The target is a HEPN domain-containing protein from Leptotrichia.

Target sequence: MKPYKDTRIALEKKSEEFKNAGNVLMALDNPHCNSAVGRYYYAIYIRIMQLTRVLNKVKNTGDKKDSHRYTIRMFNKTLQQDIIPKMIKKDVQEKALLLVGRLEKCSDYRLKADYKDDFLQVNNVNYLKKTLDIFDEIYDEILEIMDVESNEE

Starting binder sequence: DDDEEAEILREEVLQEFIDLVDEALELDSFAIAIAPEDDGSSSSDAQDFVADLLEDTDKAFDKIFDQIDDLFDELDDQ

The predicted pose of the binder on its target:
């Protein structure tokens, strides 16, 4: 009853917890790059799930059971087709276009991080962290645009 | 088996989603709390323990987030 009524705010805080975990792992003398990529990725994924599934805006009748990749592609389409054209501030709109272009590679790096033979480097982690920073900067404007089409929460 | 059951199912799915995310964060909080436990005197055994714990946590995340995907796929079929 109480958690799902403020699910939007709660998930934003949980995304921040994953981001903070990634930051801790990268601040170590011996950074754990693969693990940090995972935390930044899940911070991004939770925000996507909030906007696409929890906000009750996007329903999919498809049989695609896998996955992170499908969810990211759905969000990219929504962002490109429905959200970006409604953005008023050009700098926010340009950041949203960057986000669209970066999300699939974030997913690719997260998949590579699951294989211990594939050692990700600091540059790979920074790609995800920068993508997450961009997302965080424009998140409220994306949410505001999508919230206009939603019922009350 | 009507629209009311669909609403109840959605509320249950959203609550379970939050619970799964919390499970992942609780697992992570332990690993993250001890990972900075290095005052310059950490042994290689302690470093190996932290690395193994992070690896186990990473694998648990994969399962938890796959469960989340399955959860919403079932909801989408309604």
């Amino acid at each position: 009853m109480k958690p799902y009524k403020d699910t939007r705010i709660a998930l934003e805080k949980k995304s921040e917890e994953f981001k903070n975990a990634g930051n801790v792992l990268m601040a170590l003398d011996n950074p754990h790059c693969n693990s940090a990529v995972g935390r930044y990725y899940y911070a991004i994924y939770i925000r996507i799930m909030q906007l696409t599934r929890v906000l009750n805006k996007v329903k999919n009748t498809g049989d695609k059971k896998d996955s992170h990749r499908y969810t990211i592609r759905m969000f990219n389409k929504t962002l490109q087709q429905d959200i970006i054209p409604k953005m008023i501030k050009k700098d926010v709109q340009e950041k949203a276009l960057l986000l669209v272009g970066r999300l699939e590679k974030c997913s690719d790096y997260r998949l590579k991080a699951d294989y211990k033979d594939d050692f990700l480097q600091v540059n790979n982690v920074n790609y995800l962290k920068k993508t997450l920073d961009i997302f965080d900067e424009i998140y409220d404007e994306i949410l505001e645009i999508m919230d206009v089409e939603s019922n009350e929460e | 088996d009507d629209d009311e059951e669909a609403e109840i199912l959605r509320e249950e799915v959203l609550q379970e989603f939050i619970d799964l995310v919390d499970e992942a964060l609780e697992l992570d909080s332990f690993a993250i709390a001890i990972a900075p436990e290095d005052d310059g005197s950490s042994s290689s055994d302690a470093q190996d323990f932290v690395a193994d714990l992070l690896e186990d946590t990473d694998k648990a995340f994969d399962k938890i987030f796959d469960q989340i995907d399955d959860l919403f796929d079932e909801l989408d079929d309604q």

All structures and binding effects here are model predictions, and experiments might show something different.

## Candidate 1: D28S

Assuming the binder acquires D28S, the complex is predicted to be about as stable as before. On helix 1, Asp28 forms a salt bridge with target Arg39. Serine hydrogen-bonds to the same arginine, which may compensate for the lost charge. The starting design remains the baseline.

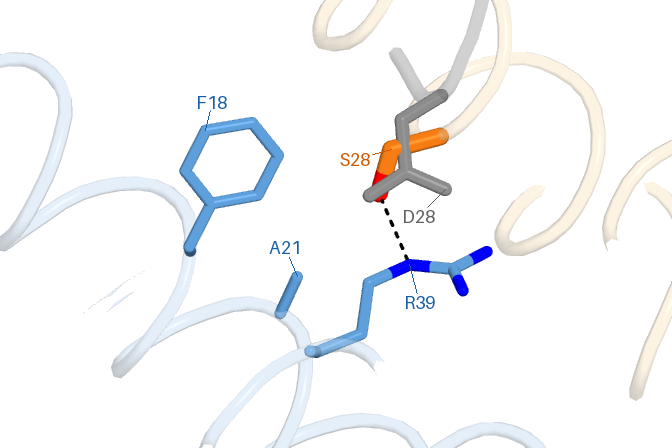
D28S near target Phe18, Ala21 and Arg39, with the old side chain gray, the new one orange and target residues blue. These views use one predicted model apiece and draw its polar contacts as dashes; the discussion ignores those that don't recur across predictions.

## Candidate 2: I68V

Against the baseline, I68V gives roughly equivalent predicted binding. Ile68 on helix 2 only grazes target Met49. The smaller valine settles against it without evident benefit, and the edit is not kept.

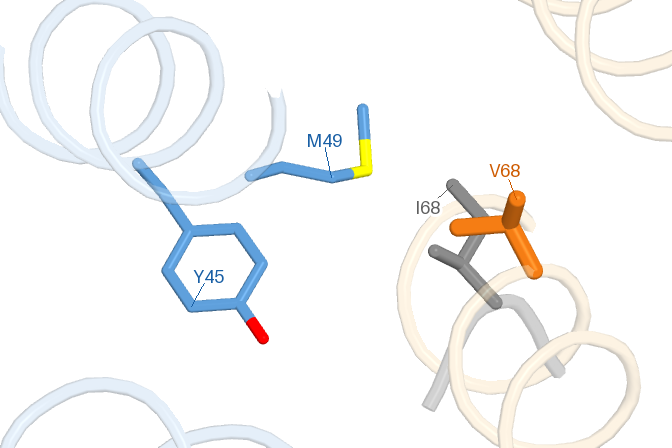
I68V beside target Tyr45 and Met49.

## Candidate 3: I18E

I18E pushes predicted binding downward. Ile18 on helix 1 rests against target Thr7, whereas glutamate pairs with target Lys14. Binder Asp22 already engages that lysine, so a second acid may add too little to repay the loss of nonpolar surface. Isoleucine stays.

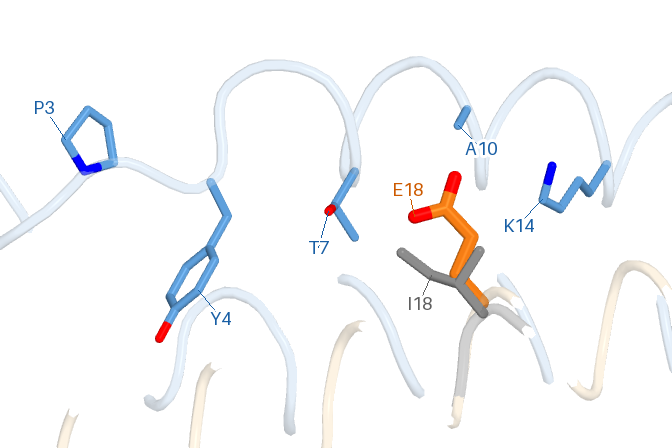
I18E near target Tyr4, Thr7 and Lys14.

## Candidate 4: D76N

In the D76N variant, modelled recognition of the target is poorer. Asp76, late in helix 2, forms a salt bridge with target Arg53 and touches Asn60. The similarly sized but neutral asparagine meets only target Lys59, suggesting that the charge matters. Aspartate stays.

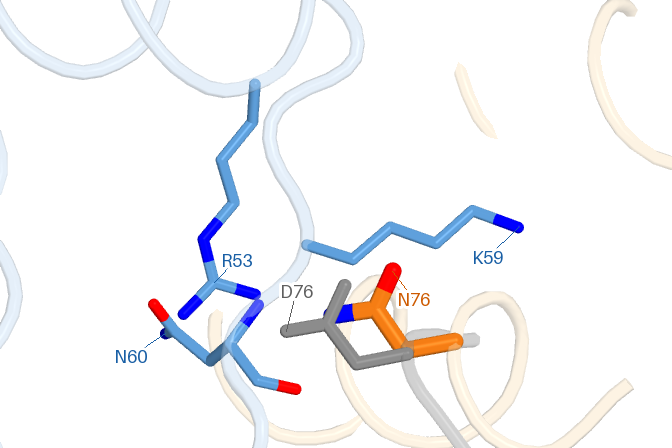
D76N with target Arg53, Lys59 and Asn60.

## Candidate 5: I32H, F61W, D62K

With I32H, F61W and D62K, the complex is expected to be less stable. On helix 1, histidine loses Ile32's hydrophobic contacts with target Ala21, Val24 and Leu25. On helix 2, Trp61 keeps the phenylalanine's partners and adds target Gly38, while Lys62 gives up bonds to target Tyr42 and Arg110 and lies against Asp114. No single edit can be blamed, and none is kept.

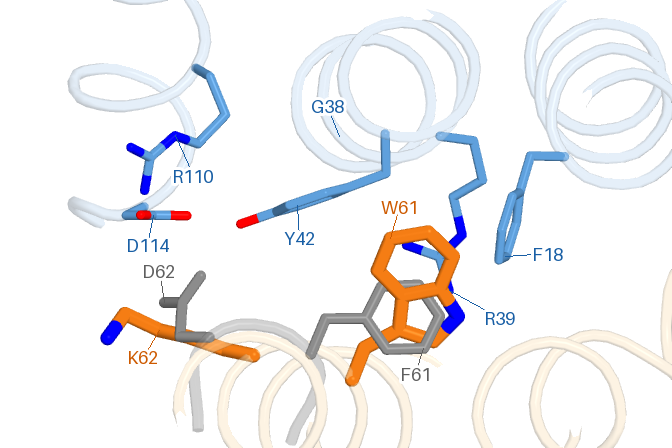
F61W and D62K among target Phe18, Tyr42, Arg110 and Asp114.

## Candidate 6: D39N, F61I

Compared with the baseline, D39N with F61I gives stronger predicted binding. In the binder's loop, Asp39 has no lasting partner, while asparagine brushes target Asp29. Phe61 touches target Phe18, Arg39 and Tyr42, but isoleucine retains only Tyr42. Reduced charge repulsion or an easier fit could explain the gain. Both edits enter the baseline.

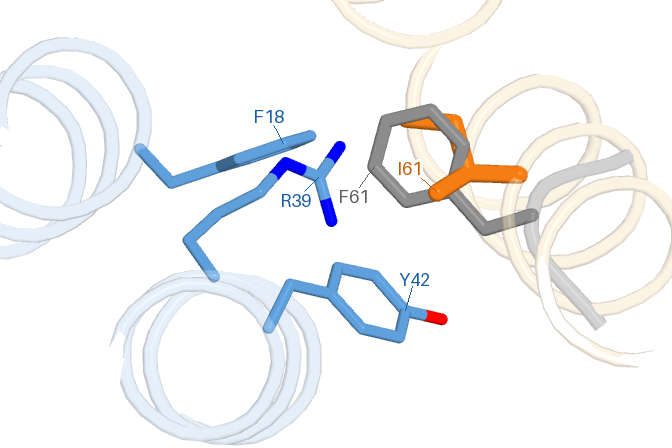
F61I with target Phe18, Arg39 and Tyr42.

## Candidate 7: V50L, L54Y, I68M

Together, V50L, L54Y and I68M drive predicted binding sharply downward. All lie on helix 2. Leu50 loses a faint contact with target His32, Tyr54 keeps that histidine but loses target Leu25, and Met68 still only skims target Met49. Tyrosine may fit the leucine's space poorly, though its effect is not isolated. All are discarded.

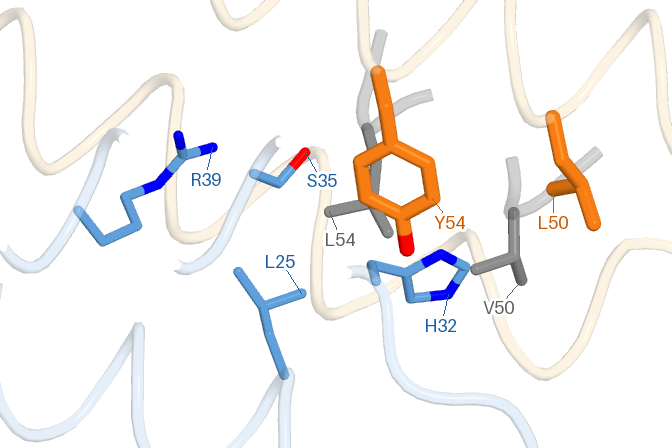
L54Y and V50L near target Leu25, His32 and Ser35.

## Candidate 8: R10I, A35Y, N39R

In the variant carrying R10I, A35Y and N39R, predicted recognition is poorer. On helix 1, Ile10 touches target Tyr4 but cannot reproduce arginine's hydrogen bonds to the target backbone at Arg53 and Val54. Tyr35 gains a hydrogen bond to target His32, and binder Arg39 a salt bridge to target Asp29. These additions apparently fail to offset the costs, so the baseline stands.

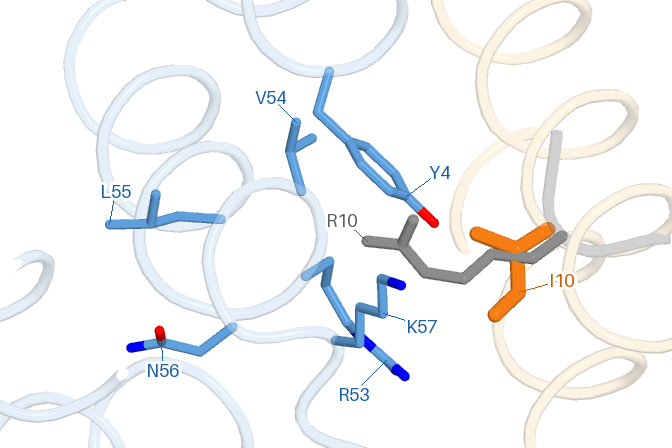
R10I near target Tyr4, Arg53 and Val54.

## Candidate 9: D22S

If the binder takes on D22S, computed stability stays about the same. On helix 1, a hydrogen bond to target Lys14 replaces a salt bridge, suggesting that a neutral polar partner suffices. The edit is not adopted.

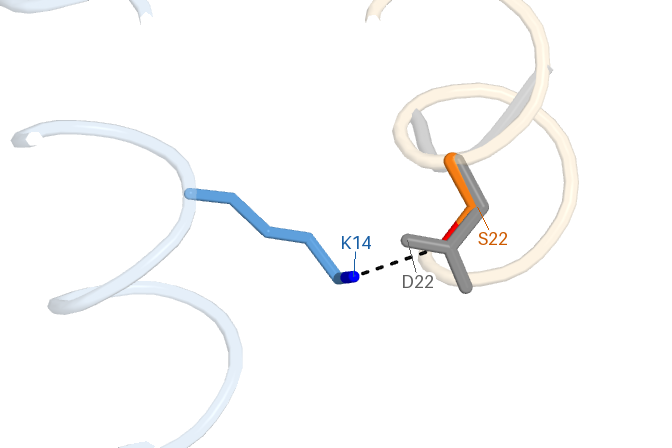
D22S beside target Lys14.

## Candidate 10: D66S

D66S and the baseline are about equivalent in predicted affinity. Neither side chain at this helix 2 position holds a lasting target contact in this comparison, which may explain the indifference. Aspartate stays.

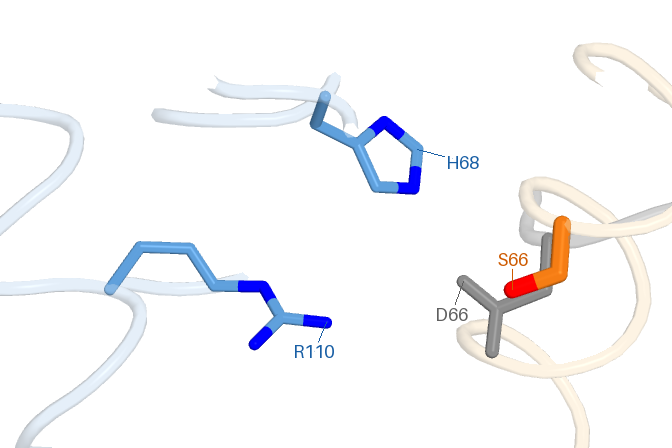
D66S near target His68 and Arg110.

## Candidate 11: A24Y, I61Q, F65Y

A24Y, I61Q and F65Y send predicted binding steeply downward. In the baseline, Ala24 on helix 1 grazes target Phe18, Ile61 meets target Tyr42, and Phe65 on helix 2 nestles among target Phe18, Tyr42, Tyr45 and Ile46. The variant cannot be placed reliably on the target, so disruption of this hydrophobic patch by bulk or polarity is only an inference. None is kept.

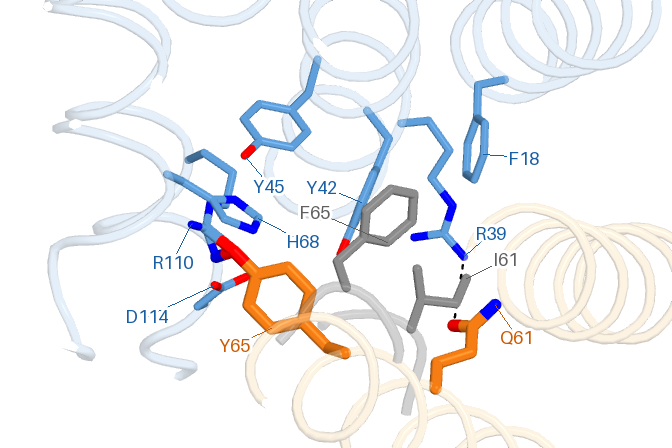
F65Y and I61Q with target Phe18, Tyr42 and Tyr45.

## Candidate 12: I18S, D28R, I61E

With I18S, D28R and I61E, modelled recognition is essentially intact. Ser18 loses the contact with target Thr7. Arg28 trades the salt bridge with target Arg39 for one with Glu17, while Glu61 takes over that arginine and still touches target Tyr42. The rearranged charge pairs may balance the losses. The baseline is unchanged.

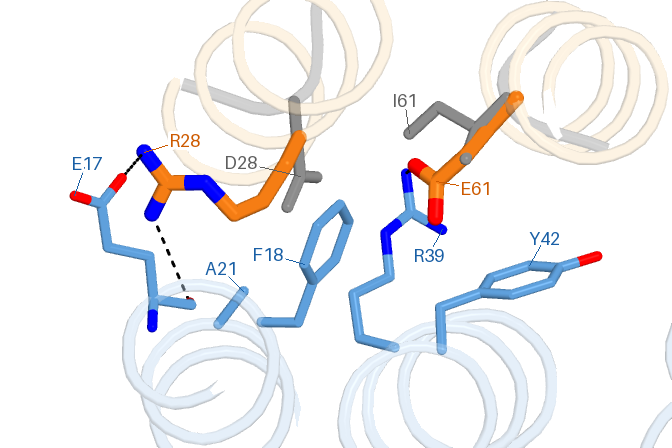
D28R and I61E with target Glu17, Arg39 and Tyr42.

## Candidate 13: R10K

Given R10K, the complex is expected to be about as stable as before. Lysine loses the hydrogen bond to the target backbone at Val54 but preserves the one at Arg53, so another long, positive donor seems adequate. Arginine stays.

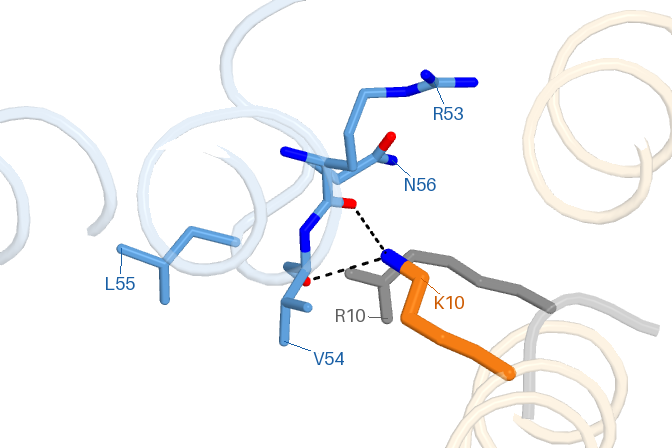
R10K beside target Arg53, Val54 and Asn56.

## Candidate 14: D62A

Set against the baseline, D62A is predicted to bind more strongly. Asp62 hydrogen-bonds to target Tyr42 and pairs with Arg110, but also sits near the target's negative Asp114. Alanine simply rests against Asp114. Relief from repulsion plausibly outweighs the lost bonds, and D62A joins the baseline.

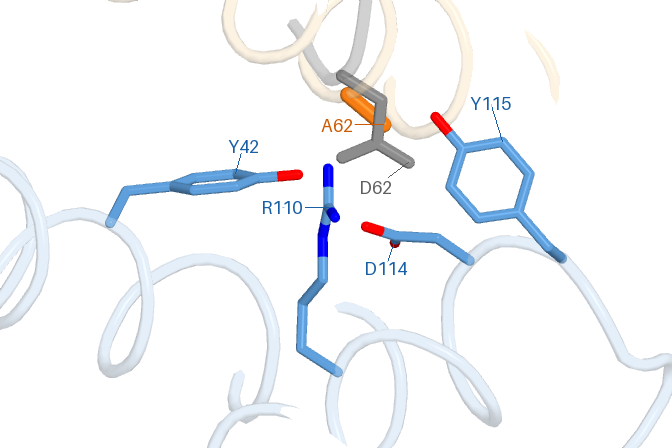
D62A with target Tyr42, Arg110 and Asp114.

## Candidate 15: D19E, A62D, E74D

D19E, A62D and E74D lower predicted binding. Positions 19 on helix 1 and 74 on helix 2 have no persistent target partner before or after. Restored Asp62 regains its bonds along with its proximity to target Asp114, consistent with the proposed repulsion. All are dropped.

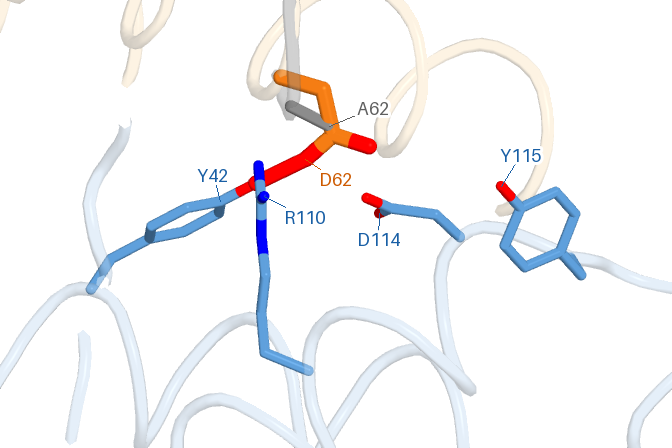
A62D with target Tyr42, Arg110 and Asp114.

## Candidate 16: R10S, G40L

In the R10S and G40L variant, computed recognition is poorer. Ser10 loses arginine's hydrogen bonds to target Tyr4 and the backbone of Arg53 and Val54, probably for lack of reach. Leu40 loses a glancing contact with target Asn30 and may restrict the binder's loop. Either could contribute, and neither is kept.

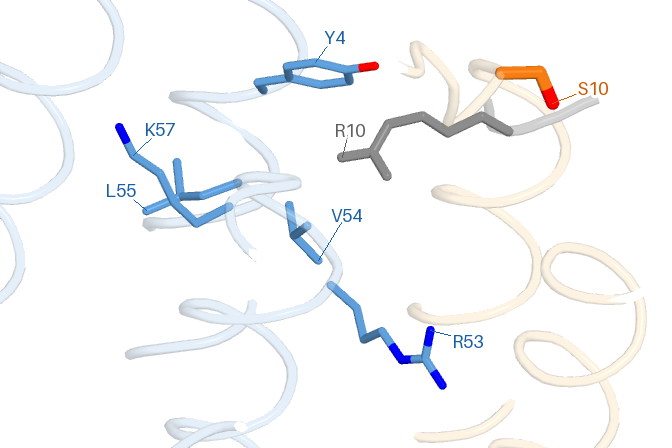
R10S near target Tyr4, Arg53 and Val54.

## Candidate 17: L14T, D28S, P36E

Assuming the binder acquires L14T, D28S and P36E, the complex is predicted to be more stable. Along helix 1, Thr14 loosens the contact with target Val54, Ser28 swaps a salt bridge for a hydrogen bond to target Arg39, and Glu36 meets target Val24 instead of Leu28. Removing proline may favor the helix, but the contacts do not clearly explain the gain, and D28S alone is neutral in the starting design. All three are carried forward.

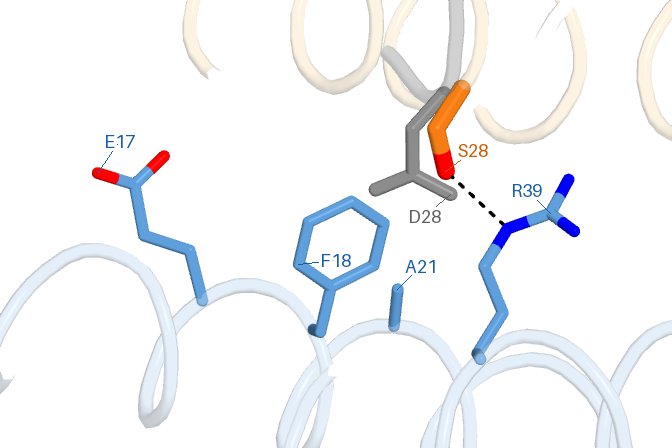
D28S near target Glu17, Phe18 and Arg39.

## Candidate 18: E11Y, F72D

Relative to the baseline, E11Y with F72D gives weaker predicted binding. On helix 1, Tyr11 exchanges a hydrogen bond to the backbone of target Lys2 for contact with Pro3. On helix 2, Asp72 abandons target Met49 and Val54 and pairs with Arg53, while binder Asp73 and Asp76 lose their salt bridges to it. The new acid may merely compete with its neighbors. Both edits are rejected.

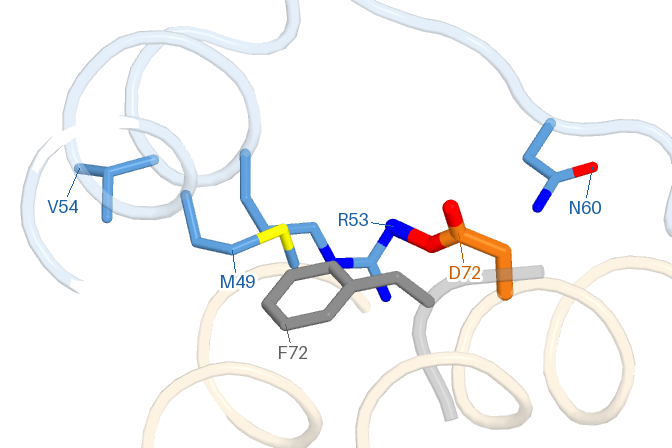
F72D among target Met49, Arg53, Val54 and Asn60.

## Candidate 19: I68L

I68L moves predicted binding downward. Both isomers make only marginal contact with target Met49, so the local contacts leave the result unexplained. Isoleucine stays.

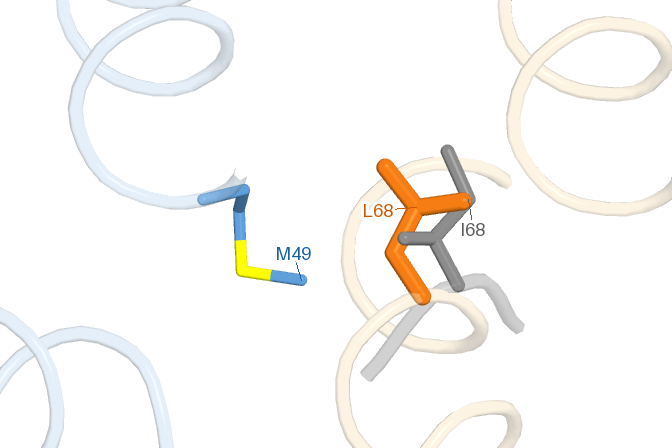
I68L beside target Met49.

## What the target favors

Candidate 17 is the best design overall, with far better predicted binding than the start. It carries L14T, D28S, P36E, D39N, F61I and D62A.

Final binder sequence: DDDEEAEILREEVTQEFIDLVDEALELSSFAIAIAEEDNGSSSSDAQDFVADLLEDTDKAIAKIFDQIDDLFDELDDQ

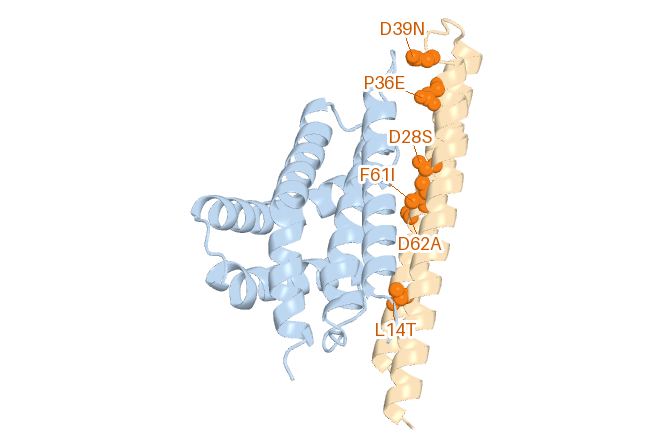
The final complex, with the target pale blue, the binder pale orange and side chains that differ from the start as orange spheres.

The predictions favor a hydrophobic binder face: Ile32 and Leu54 around target Leu25, Ile61 and Phe65 against target Tyr42, and Phe72 against target Met49. Combinations that add polarity or bulk here mostly fare worse, although one containing Glu61, paired with target Arg39, is tolerated. Binder Phe17, Val21 and Leu25 extend this face but are untested.

Around it, the predictions favor a long, positive donor at binder position 10, an acid at 76 for target Arg53, and alanine over aspartate at 62, beside target Asp114. Binder positions 22 and 28 accept serine in place of aspartate. Glutamate at 18 and leucine at 68 are best avoided, as is trading a hydrophobic contact for a salt bridge to a target residue that already has a partner.